Interviewer: What is the target, and what does the starting binder look like?
Target, a CinA family protein from a Rhodospirillales bacterium: MAALAADLVVAAQALLETCRAAGNPTIATAESCTGGLIAAAITAIPGSSKWYDRSFVVYANKAKIDMLGVPKDLLKTEGAVSEACAIAMAEGVLAKSPVEAAVAVTGIAGPDGGSPERPVGLVHMAAIRRGRPARHERHIFPGDRDQVRHATVLVALDLLGRAIRE
Starting binder, a 79-residue minibinder: SISDEQARSLLPRIRILLRLVKRFADRLTEAELKEFADRAREFRRFEKSSRNRRLRRKFERAFNGLMRVISRAIEKIRQ

This is the structural model for those sequences.
Amino acid sequence: MAALAADLVVAAQALLETCRAAGNPTIATAESCTGGLIAAAITAIPGSSKWYDRSFVVYANKAKIDMLGVPKDLLKTEGAVSEACAIAMAEGVLAKSPVEAAVAVTGIAGPDGGSPERPVGLVHMAAIRRGRPARHERHIFPGDRDQVRHATVLVALDLLGRAIRE
Amino acid sequence: SISDEQARSLLPRIRILLRLVKRFADRLTEAELKEFADRAREFRRFEKSSRNRRLRRKFERAFNGLMRVISRAIEKIRQ
């Protein structure tokens, strides 16, 4: 966390500067496999409360349904680690909070839980700004559980920044 | 060794980090910026070899070399 935290801290600084330059939109996050690390990176920046509103840590499928309104049928047919689920999670953040932009991540950090179709390291993420289509990315990050989680946070912060600018 | 898809997923990470260093470049010395630029140029020579199994090890070495320089720069920027 400490050495890898440096790049996450700088990425969070860049995200908040992007918010300032874009007229101060507010942001929130939804996390599954990262367990709150995106929120930790953002809140490490002094003054982050000007833009950062909240995070939803929704590890269990029932939590995705209850807290973010992810459709139960979507989880049954597409699974939690899917494009559809990442987008539904991000849309859920916008429905359940007053923020202008959100990012959501869901993935398989390992070492267990992978399959040939959904290998360990698979992460879906989506960022959305109100009134715009969601931006989705699919990655298979190499490395162990900590490395997959770290890469997810880094890319999610960047994806959210892009959704705000673009 | 990593898979083709895993290698491709390294590219977004390094591109993000390169942008972060450039964005906060005024926190670095000219010597640090030169080392960063030299290593980034070296990595760009091998960037497309992430899709070539025969050149995969050269890609990984270039990636790791750039990551070491990036890590030092990022620590300086955080301070």

Designer: The target may be one domain of a longer protein. All the structures here are computed models, and every effect on binding is a prediction, not a measurement.

Interviewer: Where does the binder sit?

Designer: In the model, it lies across two target helices, one around Ala6 to Thr18 and the other around Gln147 to Asp158, and reaches a strand, Arg138 to Phe141, with the loop at Pro142 and Gly143. The site is mixed: greasy patches such as Val10, Ile140 and Leu154 sit among charged residues such as Asp7, Glu17, Arg138 and Asp158. The binder's first helix does most of the touching.

Interviewer: Trial 1 makes two replacements, Glu5 to His and Arg78 to His. What do the old residues do?

Designer: On the binder's first helix, Glu5 forms a salt bridge with target Arg138 and rests on Ile140. Arg78, on the third helix, touches target Ala6 and Val9. The pair is predicted to impair binding strongly, so the starting design remains the running best. The binder shifts, His5 touches only Gly143, and His78 hydrogen-bonds to Gln13. A likely reason is that His5 no longer offers Arg138 a firm negative charge.

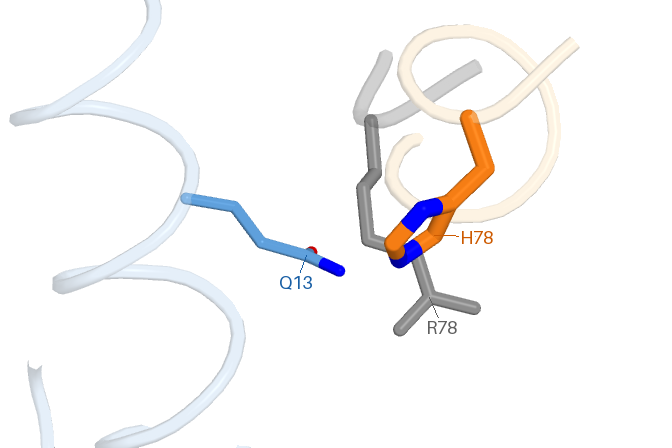
Arg78 to His, with the old side chain gray, the new one orange and target Gln13 blue. Here and below, any dashes link polar atoms that lie close in one sampled model; the discussion ignores those that don't recur across predictions.

Interviewer: Trial 2 returns to the starting design with Glu5 to Arg, Arg23 to Asn and Ile77 to Leu. What is at stake?

Designer: Besides Glu5's salt bridge, there is Arg23, which hydrogen-bonds to the backbone of target Ala14 and to Thr18, though it sits near the like-charged Arg165. Ile77, on the third helix, touches Val10. Together, the replacements are expected to reduce affinity sharply, and the running best is unchanged. The binder lands in a different pose, where Arg5 and Asn23 make only glancing contacts and Leu77 has no lasting one. Arg5 probably repels Arg138, since both are positive.

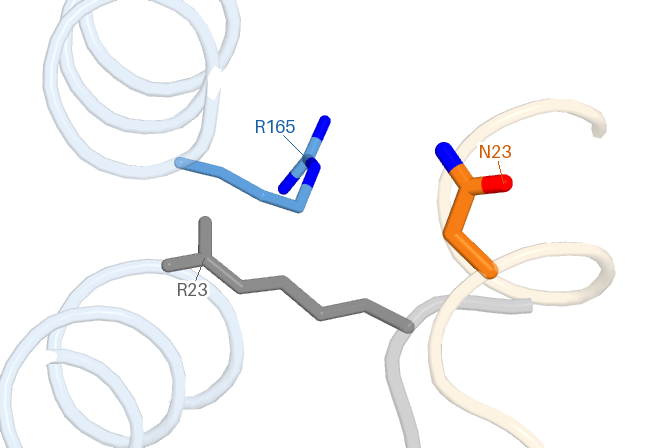
Arg23 to Asn, shown with target Arg165.

Interviewer: In trial 3, Gln6 becomes Val and Ile16 becomes Met. What do they face?

Designer: Both are on the first helix. Gln6 lies against target Ile140 and Pro142, while Ile16 lies against Leu154, Val155 and Asp158. This pair is predicted to improve binding by a large margin and becomes the running best. Both new side chains keep their predecessors' contacts, and after a shift Arg23 forms a salt bridge with target Glu17. Val6 plausibly suits its greasy neighbors better than polar Gln, but the trial doesn't separate the two replacements.

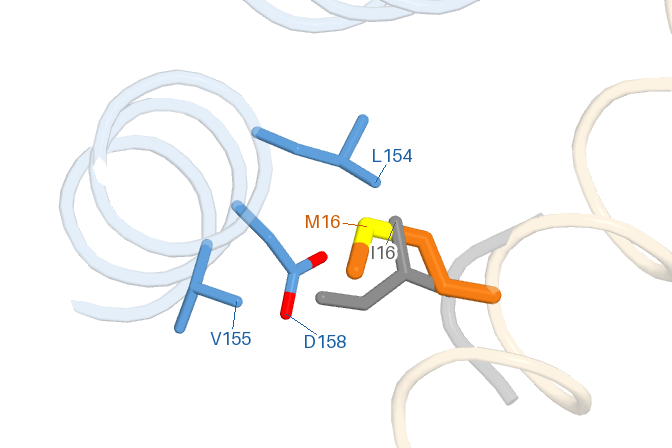
Ile16 to Met, shown with target Leu154, Val155 and Asp158.

Interviewer: Trial 4 builds on that with Glu5 to Gln, Arg13 to Trp and Glu32 to Leu. What did those residues touch?

Designer: Glu5 still pairs with Arg138. Arg13 rests on target Phe141 and Val155, and Glu32, on the second helix, touches Ala6. The combination is predicted to be highly deleterious, and the running best stands. The model finds no placement it can trust, so new contacts can't be read. Gln5 is neutral, so losing the charge opposite Arg138 may contribute.

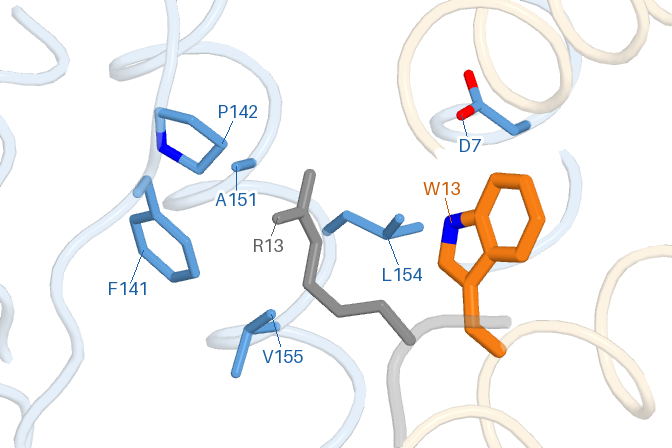
Arg13 to Trp, shown with target Asp7, Phe141, Pro142, Ala151, Leu154 and Val155.

Interviewer: Trial 5 has Glu5 to Trp, Val6 to Trp and Arg39 to Gln. What does Arg39 do?

Designer: It sits on the second helix, with a salt bridge to target Asp7 and a hydrogen bond to His150. Val6 covers Ile140 and Pro142, next to Glu5. Affinity is expected to be greatly reduced, so nothing is carried forward. Again the model commits to no pose. Two charged partners are given up at once, which could explain much of the loss.

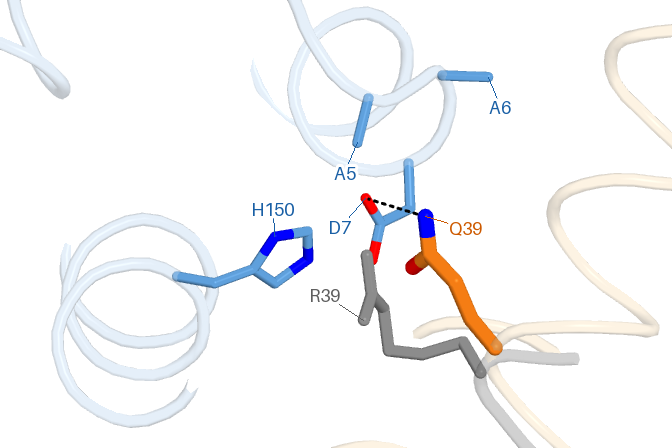
Arg39 to Gln, shown with target Ala5, Ala6, Asp7 and His150.

Interviewer: Trial 6 puts Met16 back to Ile and adds Glu35 to Gln and Glu42 to Gln. What are the second-helix residues doing?

Designer: Glu35 hydrogen-bonds to the backbone of target Ala6, and Glu42 rests on Gln147. Met16 holds the same three neighbors Ile16 had. The set is predicted to be beneficial, and all three replacements join the running best. Ile16 and Gln35 keep the old contacts, while Gln42 adds a hydrogen bond to Gln147. Polar, uncharged Gln seems well matched to that neighbor, though the gain belongs to the set.

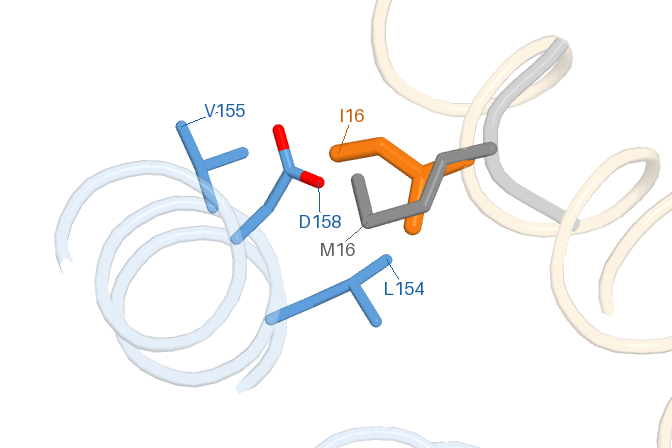
Met16 to Ile, shown with target Leu154, Val155 and Asp158.

Interviewer: In trial 7, Ser9 becomes Gln and Arg39 becomes Ala. What does Ser9 contribute?

Designer: Ser9, on the first helix, hydrogen-bonds to the backbone of target Ile140 and rests on Phe141. Arg39 still holds Asp7 and His150. A large loss of affinity is expected, and the running best stays. In a different pose, Gln9 touches Pro142 and bonds to Gln147, while Ala39 reaches nothing. Small, uncharged Ala can't replace Arg39's salt bridge, a probable part of the problem.

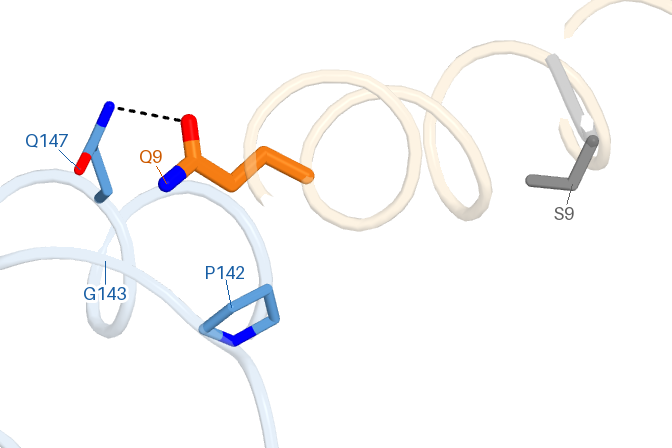
Ser9 to Gln, shown with target Pro142, Gly143 and Gln147.

Interviewer: Trial 8 offers Ser9 to Leu, Leu10 to Tyr and Leu20 to Val. What surrounds the two leucines?

Designer: Leu10 touches target Pro142, and Leu20 sits on Val10 and Ala11. The three replacements are predicted to impair binding severely, and none is kept. With no dependable pose, the contacts don't say which is to blame. One suspect is Leu9, which has no polar group to replace Ser9's hydrogen bond.

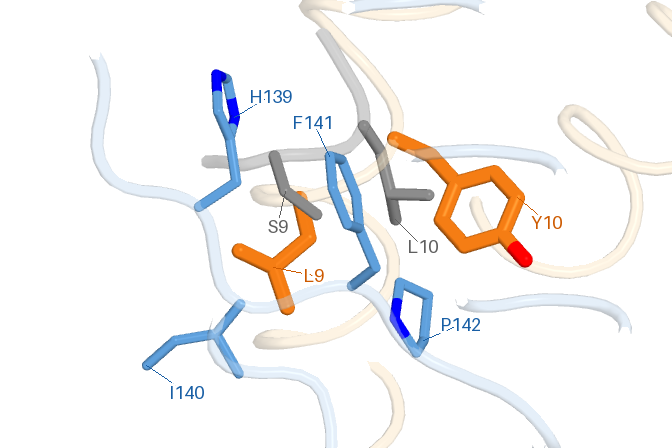
Ser9 to Leu and Leu10 to Tyr, shown with target His139, Ile140, Phe141 and Pro142.

Interviewer: Trial 9 tries Ile2 to Met, Arg23 to Asn and Glu32 to Tyr. What is there beforehand?

Designer: Ile2 has no lasting contact, Arg23 pairs with target Glu17, and Glu32 touches Ala6. The trio is predicted to be deleterious, clearly but less drastically than many, so the running best holds. Met2 gains Pro119 and Ile140, and Tyr32 spreads over Ala6, Val9 and Val10, yet Asn23 touches nothing steadily. The lost charge pairing with Glu17 may outweigh the added surface.

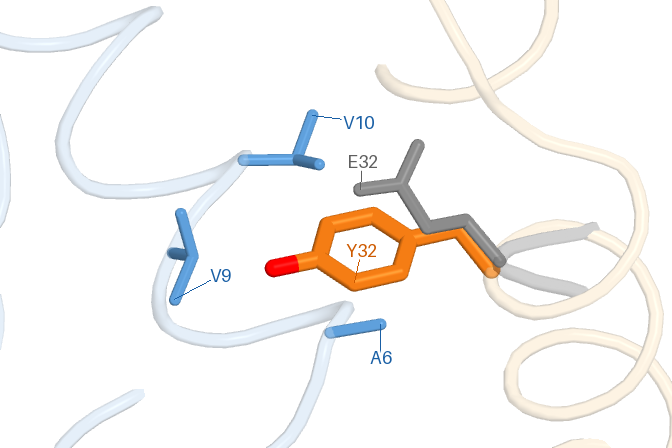
Glu32 to Tyr, shown with target Ala6, Val9 and Val10.

Interviewer: Trial 10 pairs Arg27 to Met with Phe46 to Tyr. What roles do those two play?

Designer: Arg27, late in the first helix, forms a salt bridge with target Glu17. Phe46, on the second helix, covers Pro142, Gly143 and Gln147. Binding is predicted to suffer heavily, and the running best is retained. The pose changes, and neither new residue keeps a steady contact. Met27 is uncharged and can't pair with Glu17, which may be part of the cause.

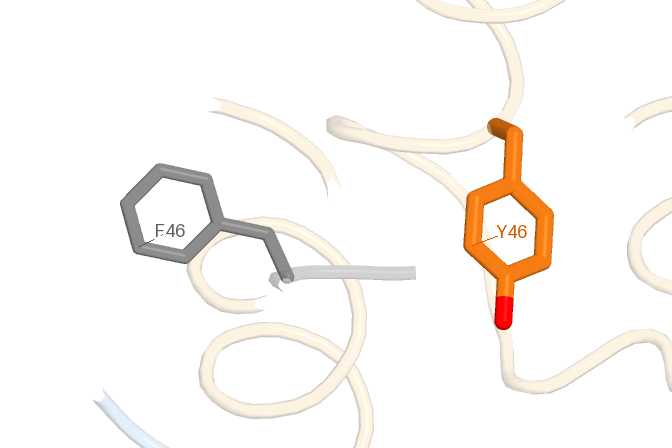
Phe46 to Tyr, with no target residue close enough to be drawn.

Interviewer: Trial 11 replaces Arg13 with Ile and Phe24 with Trp. What do they touch?

Designer: Arg13 lies on target Phe141, Ala151 and Val155, and Phe24 covers Val10, Gln13, Ala14 and Glu17. The pair is predicted to be neutral, so the running best doesn't change. Ile13 keeps only Phe141, while Trp24 keeps all but Glu17. Elsewhere, Arg27 loses its salt bridge, but Ser9 gains a hydrogen bond to His139. Gains and losses may roughly cancel, with Trp24 still a broad aromatic surface.

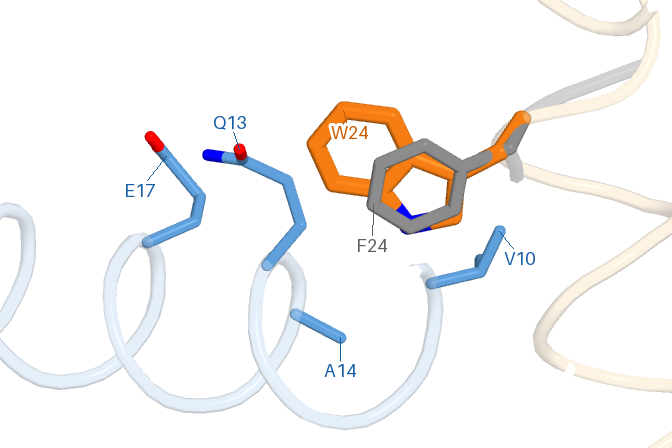
Phe24 to Trp, shown with target Val10, Gln13, Ala14 and Glu17.

Interviewer: Trial 12 has Ser9 to Asn and Phe46 to Leu. Do they keep their neighbors?

Designer: Before the change, Ser9 bonds to the backbone of Ile140 and Phe46 spans Pro142, Gly143 and Gln147. The replacements are expected to reduce affinity, and the running best remains. Asn9 turns to His139, and Leu46 keeps only Pro142. Leu is smaller than Phe and lacks its ring, so it probably covers less of the loop.

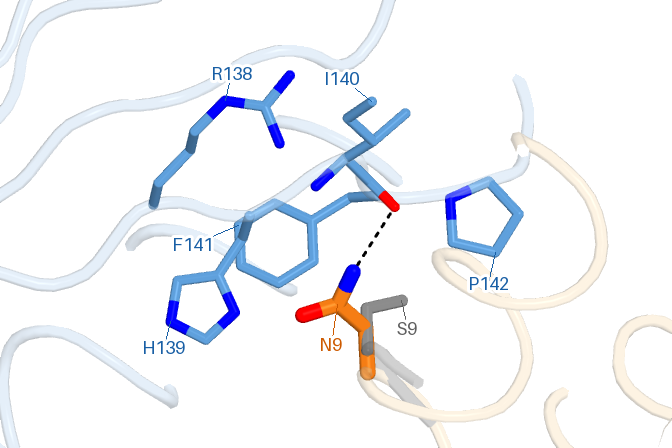
Ser9 to Asn, shown with target Arg138, His139, Ile140, Phe141 and Pro142.

Interviewer: In trial 13, Ser9 becomes Val and Arg23 becomes Trp. What would be given up?

Designer: Ser9's hydrogen bond to the strand and Arg23's salt bridge with Glu17 are both in play. Together, the replacements are predicted to be strongly deleterious, and neither is adopted. Val9 only grazes the strand, and Trp23 rests on Ala14. Both new side chains lack the polar or charged group that made the earlier contact, a reasonable explanation.

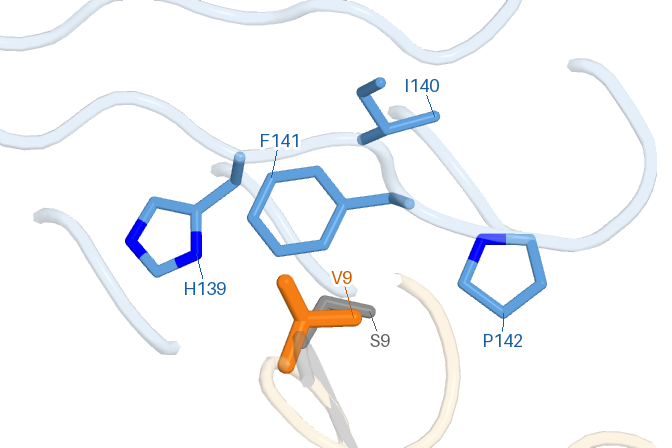
Ser9 to Val, shown with target His139, Ile140, Phe141 and Pro142.

Interviewer: Trial 14 is Ile16 to Lys with Gln35 to Phe. What do those positions hold?

Designer: Ile16 sits on target Leu154, Val155 and Asp158, and Gln35 hydrogen-bonds to the backbone of Ala6. The model expects much weaker binding, so the running best survives. It gives no trustworthy pose. Lys16 would set a charge against largely greasy neighbors, and Phe35 can't make Gln35's side-chain hydrogen bond; either could hurt.

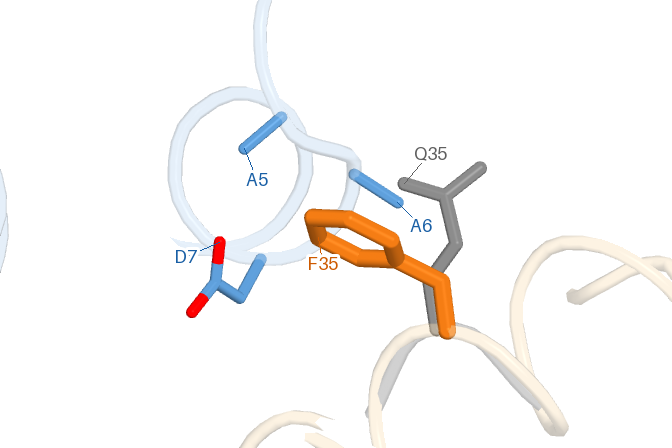
Gln35 to Phe, shown with target Ala5, Ala6 and Asp7.

Interviewer: Trial 15 swaps Leu20 to Phe and Phe36 to Ser. What do they cover?

Designer: Leu20 touches target Val10 and Ala11, and Phe36, on the second helix, covers Asp7 and Val10. The swap is predicted to impair binding badly, leaving the running best as it was. Phe20 reaches Ala6, Asp7 and Val10, but Ser36 touches nothing steadily, and Leu17 loses Asp7 and Leu154. Small, polar Ser probably can't fill the place of Phe36.

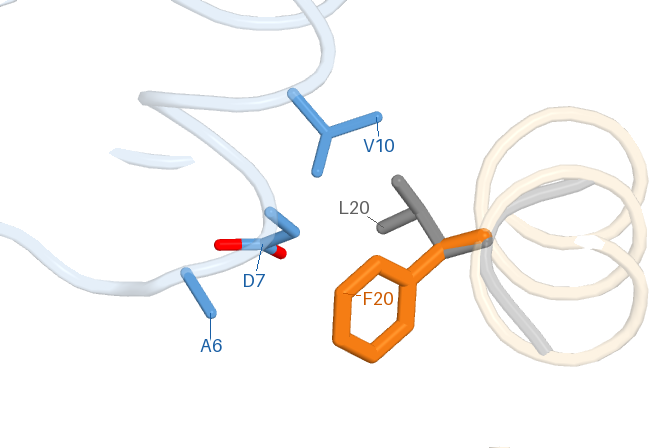
Leu20 to Phe, shown with target Ala6, Asp7 and Val10.

Interviewer: Trial 16 takes Arg27 to Leu and Phe46 to Met. What happens there?

Designer: Arg27 starts out paired with Glu17, and Phe46 covers the Pro142 loop and Gln147. Affinity is expected to fall steeply, and the replacements are dropped. Neither new residue holds a steady contact. The pose shifts, Arg13 gains a salt bridge with Asp7, and Glu5 loses Arg138. Leu27, being uncharged, can't pair with Glu17, a likely contributor.

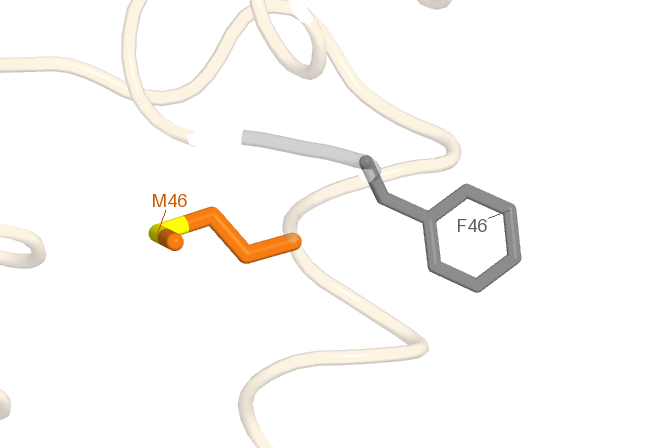
Phe46 to Met, with no target residue close enough to be drawn.

Interviewer: Which design stands at the end?

Designer: The one from trial 6. It differs from the start by Gln6 to Val, Glu35 to Gln and Glu42 to Gln, with Ile16 back in place, and is predicted to bind far better than the start.
Final binder: SISDEVARSLLPRIRILLRLVKRFADRLTEAELKQFADRARQFRRFEKSSRNRRLRRKFERAFNGLMRVISRAIEKIRQ

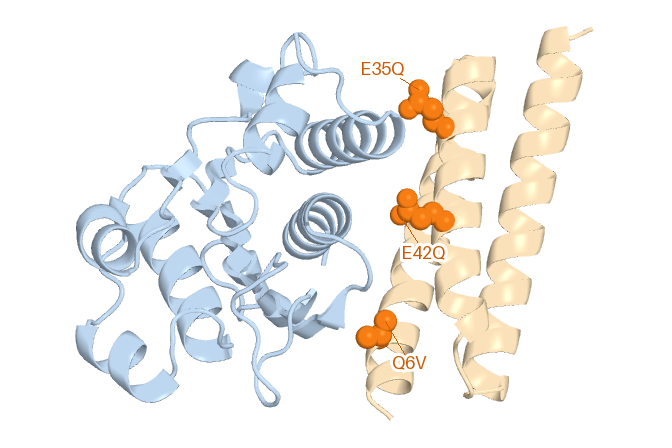
The whole final complex, with the target pale blue, the binder pale orange and the side chains that differ from the start as orange spheres.

Interviewer: So what does this target want from a binder?

Designer: The predictions favor a negative residue at position 5 for Arg138; His, Arg, Gln and Trp all appear in losing sets. They favor small, polar Ser9 at the strand, where Gln, Leu, Asn and Val all come with losses. They also favor positive residues at 23 and 27 for Glu17, and at 39 for Asp7 and His150.

Interviewer: And the greasy positions?

Designer: Val6 suits Ile140 and Pro142, and Ile or Met at 16 suits Leu154 and Val155. Leu20 and Phe36 cover Val10, position 24 accepts Phe or probably Trp, and Phe46 covers the loop better than Tyr, Leu or Met appear to. Gln fits at 35 and 42.

Interviewer: What should a designer avoid?

Designer: The predictions speak against removing charges that pair with the target, and against trading Ser9 for something bulkier. Position 13 looks more tolerant, since Ile there came with no net change, although Trp appeared in a failing set. Every trial combined replacements, so these are leanings for each position, not isolated effects.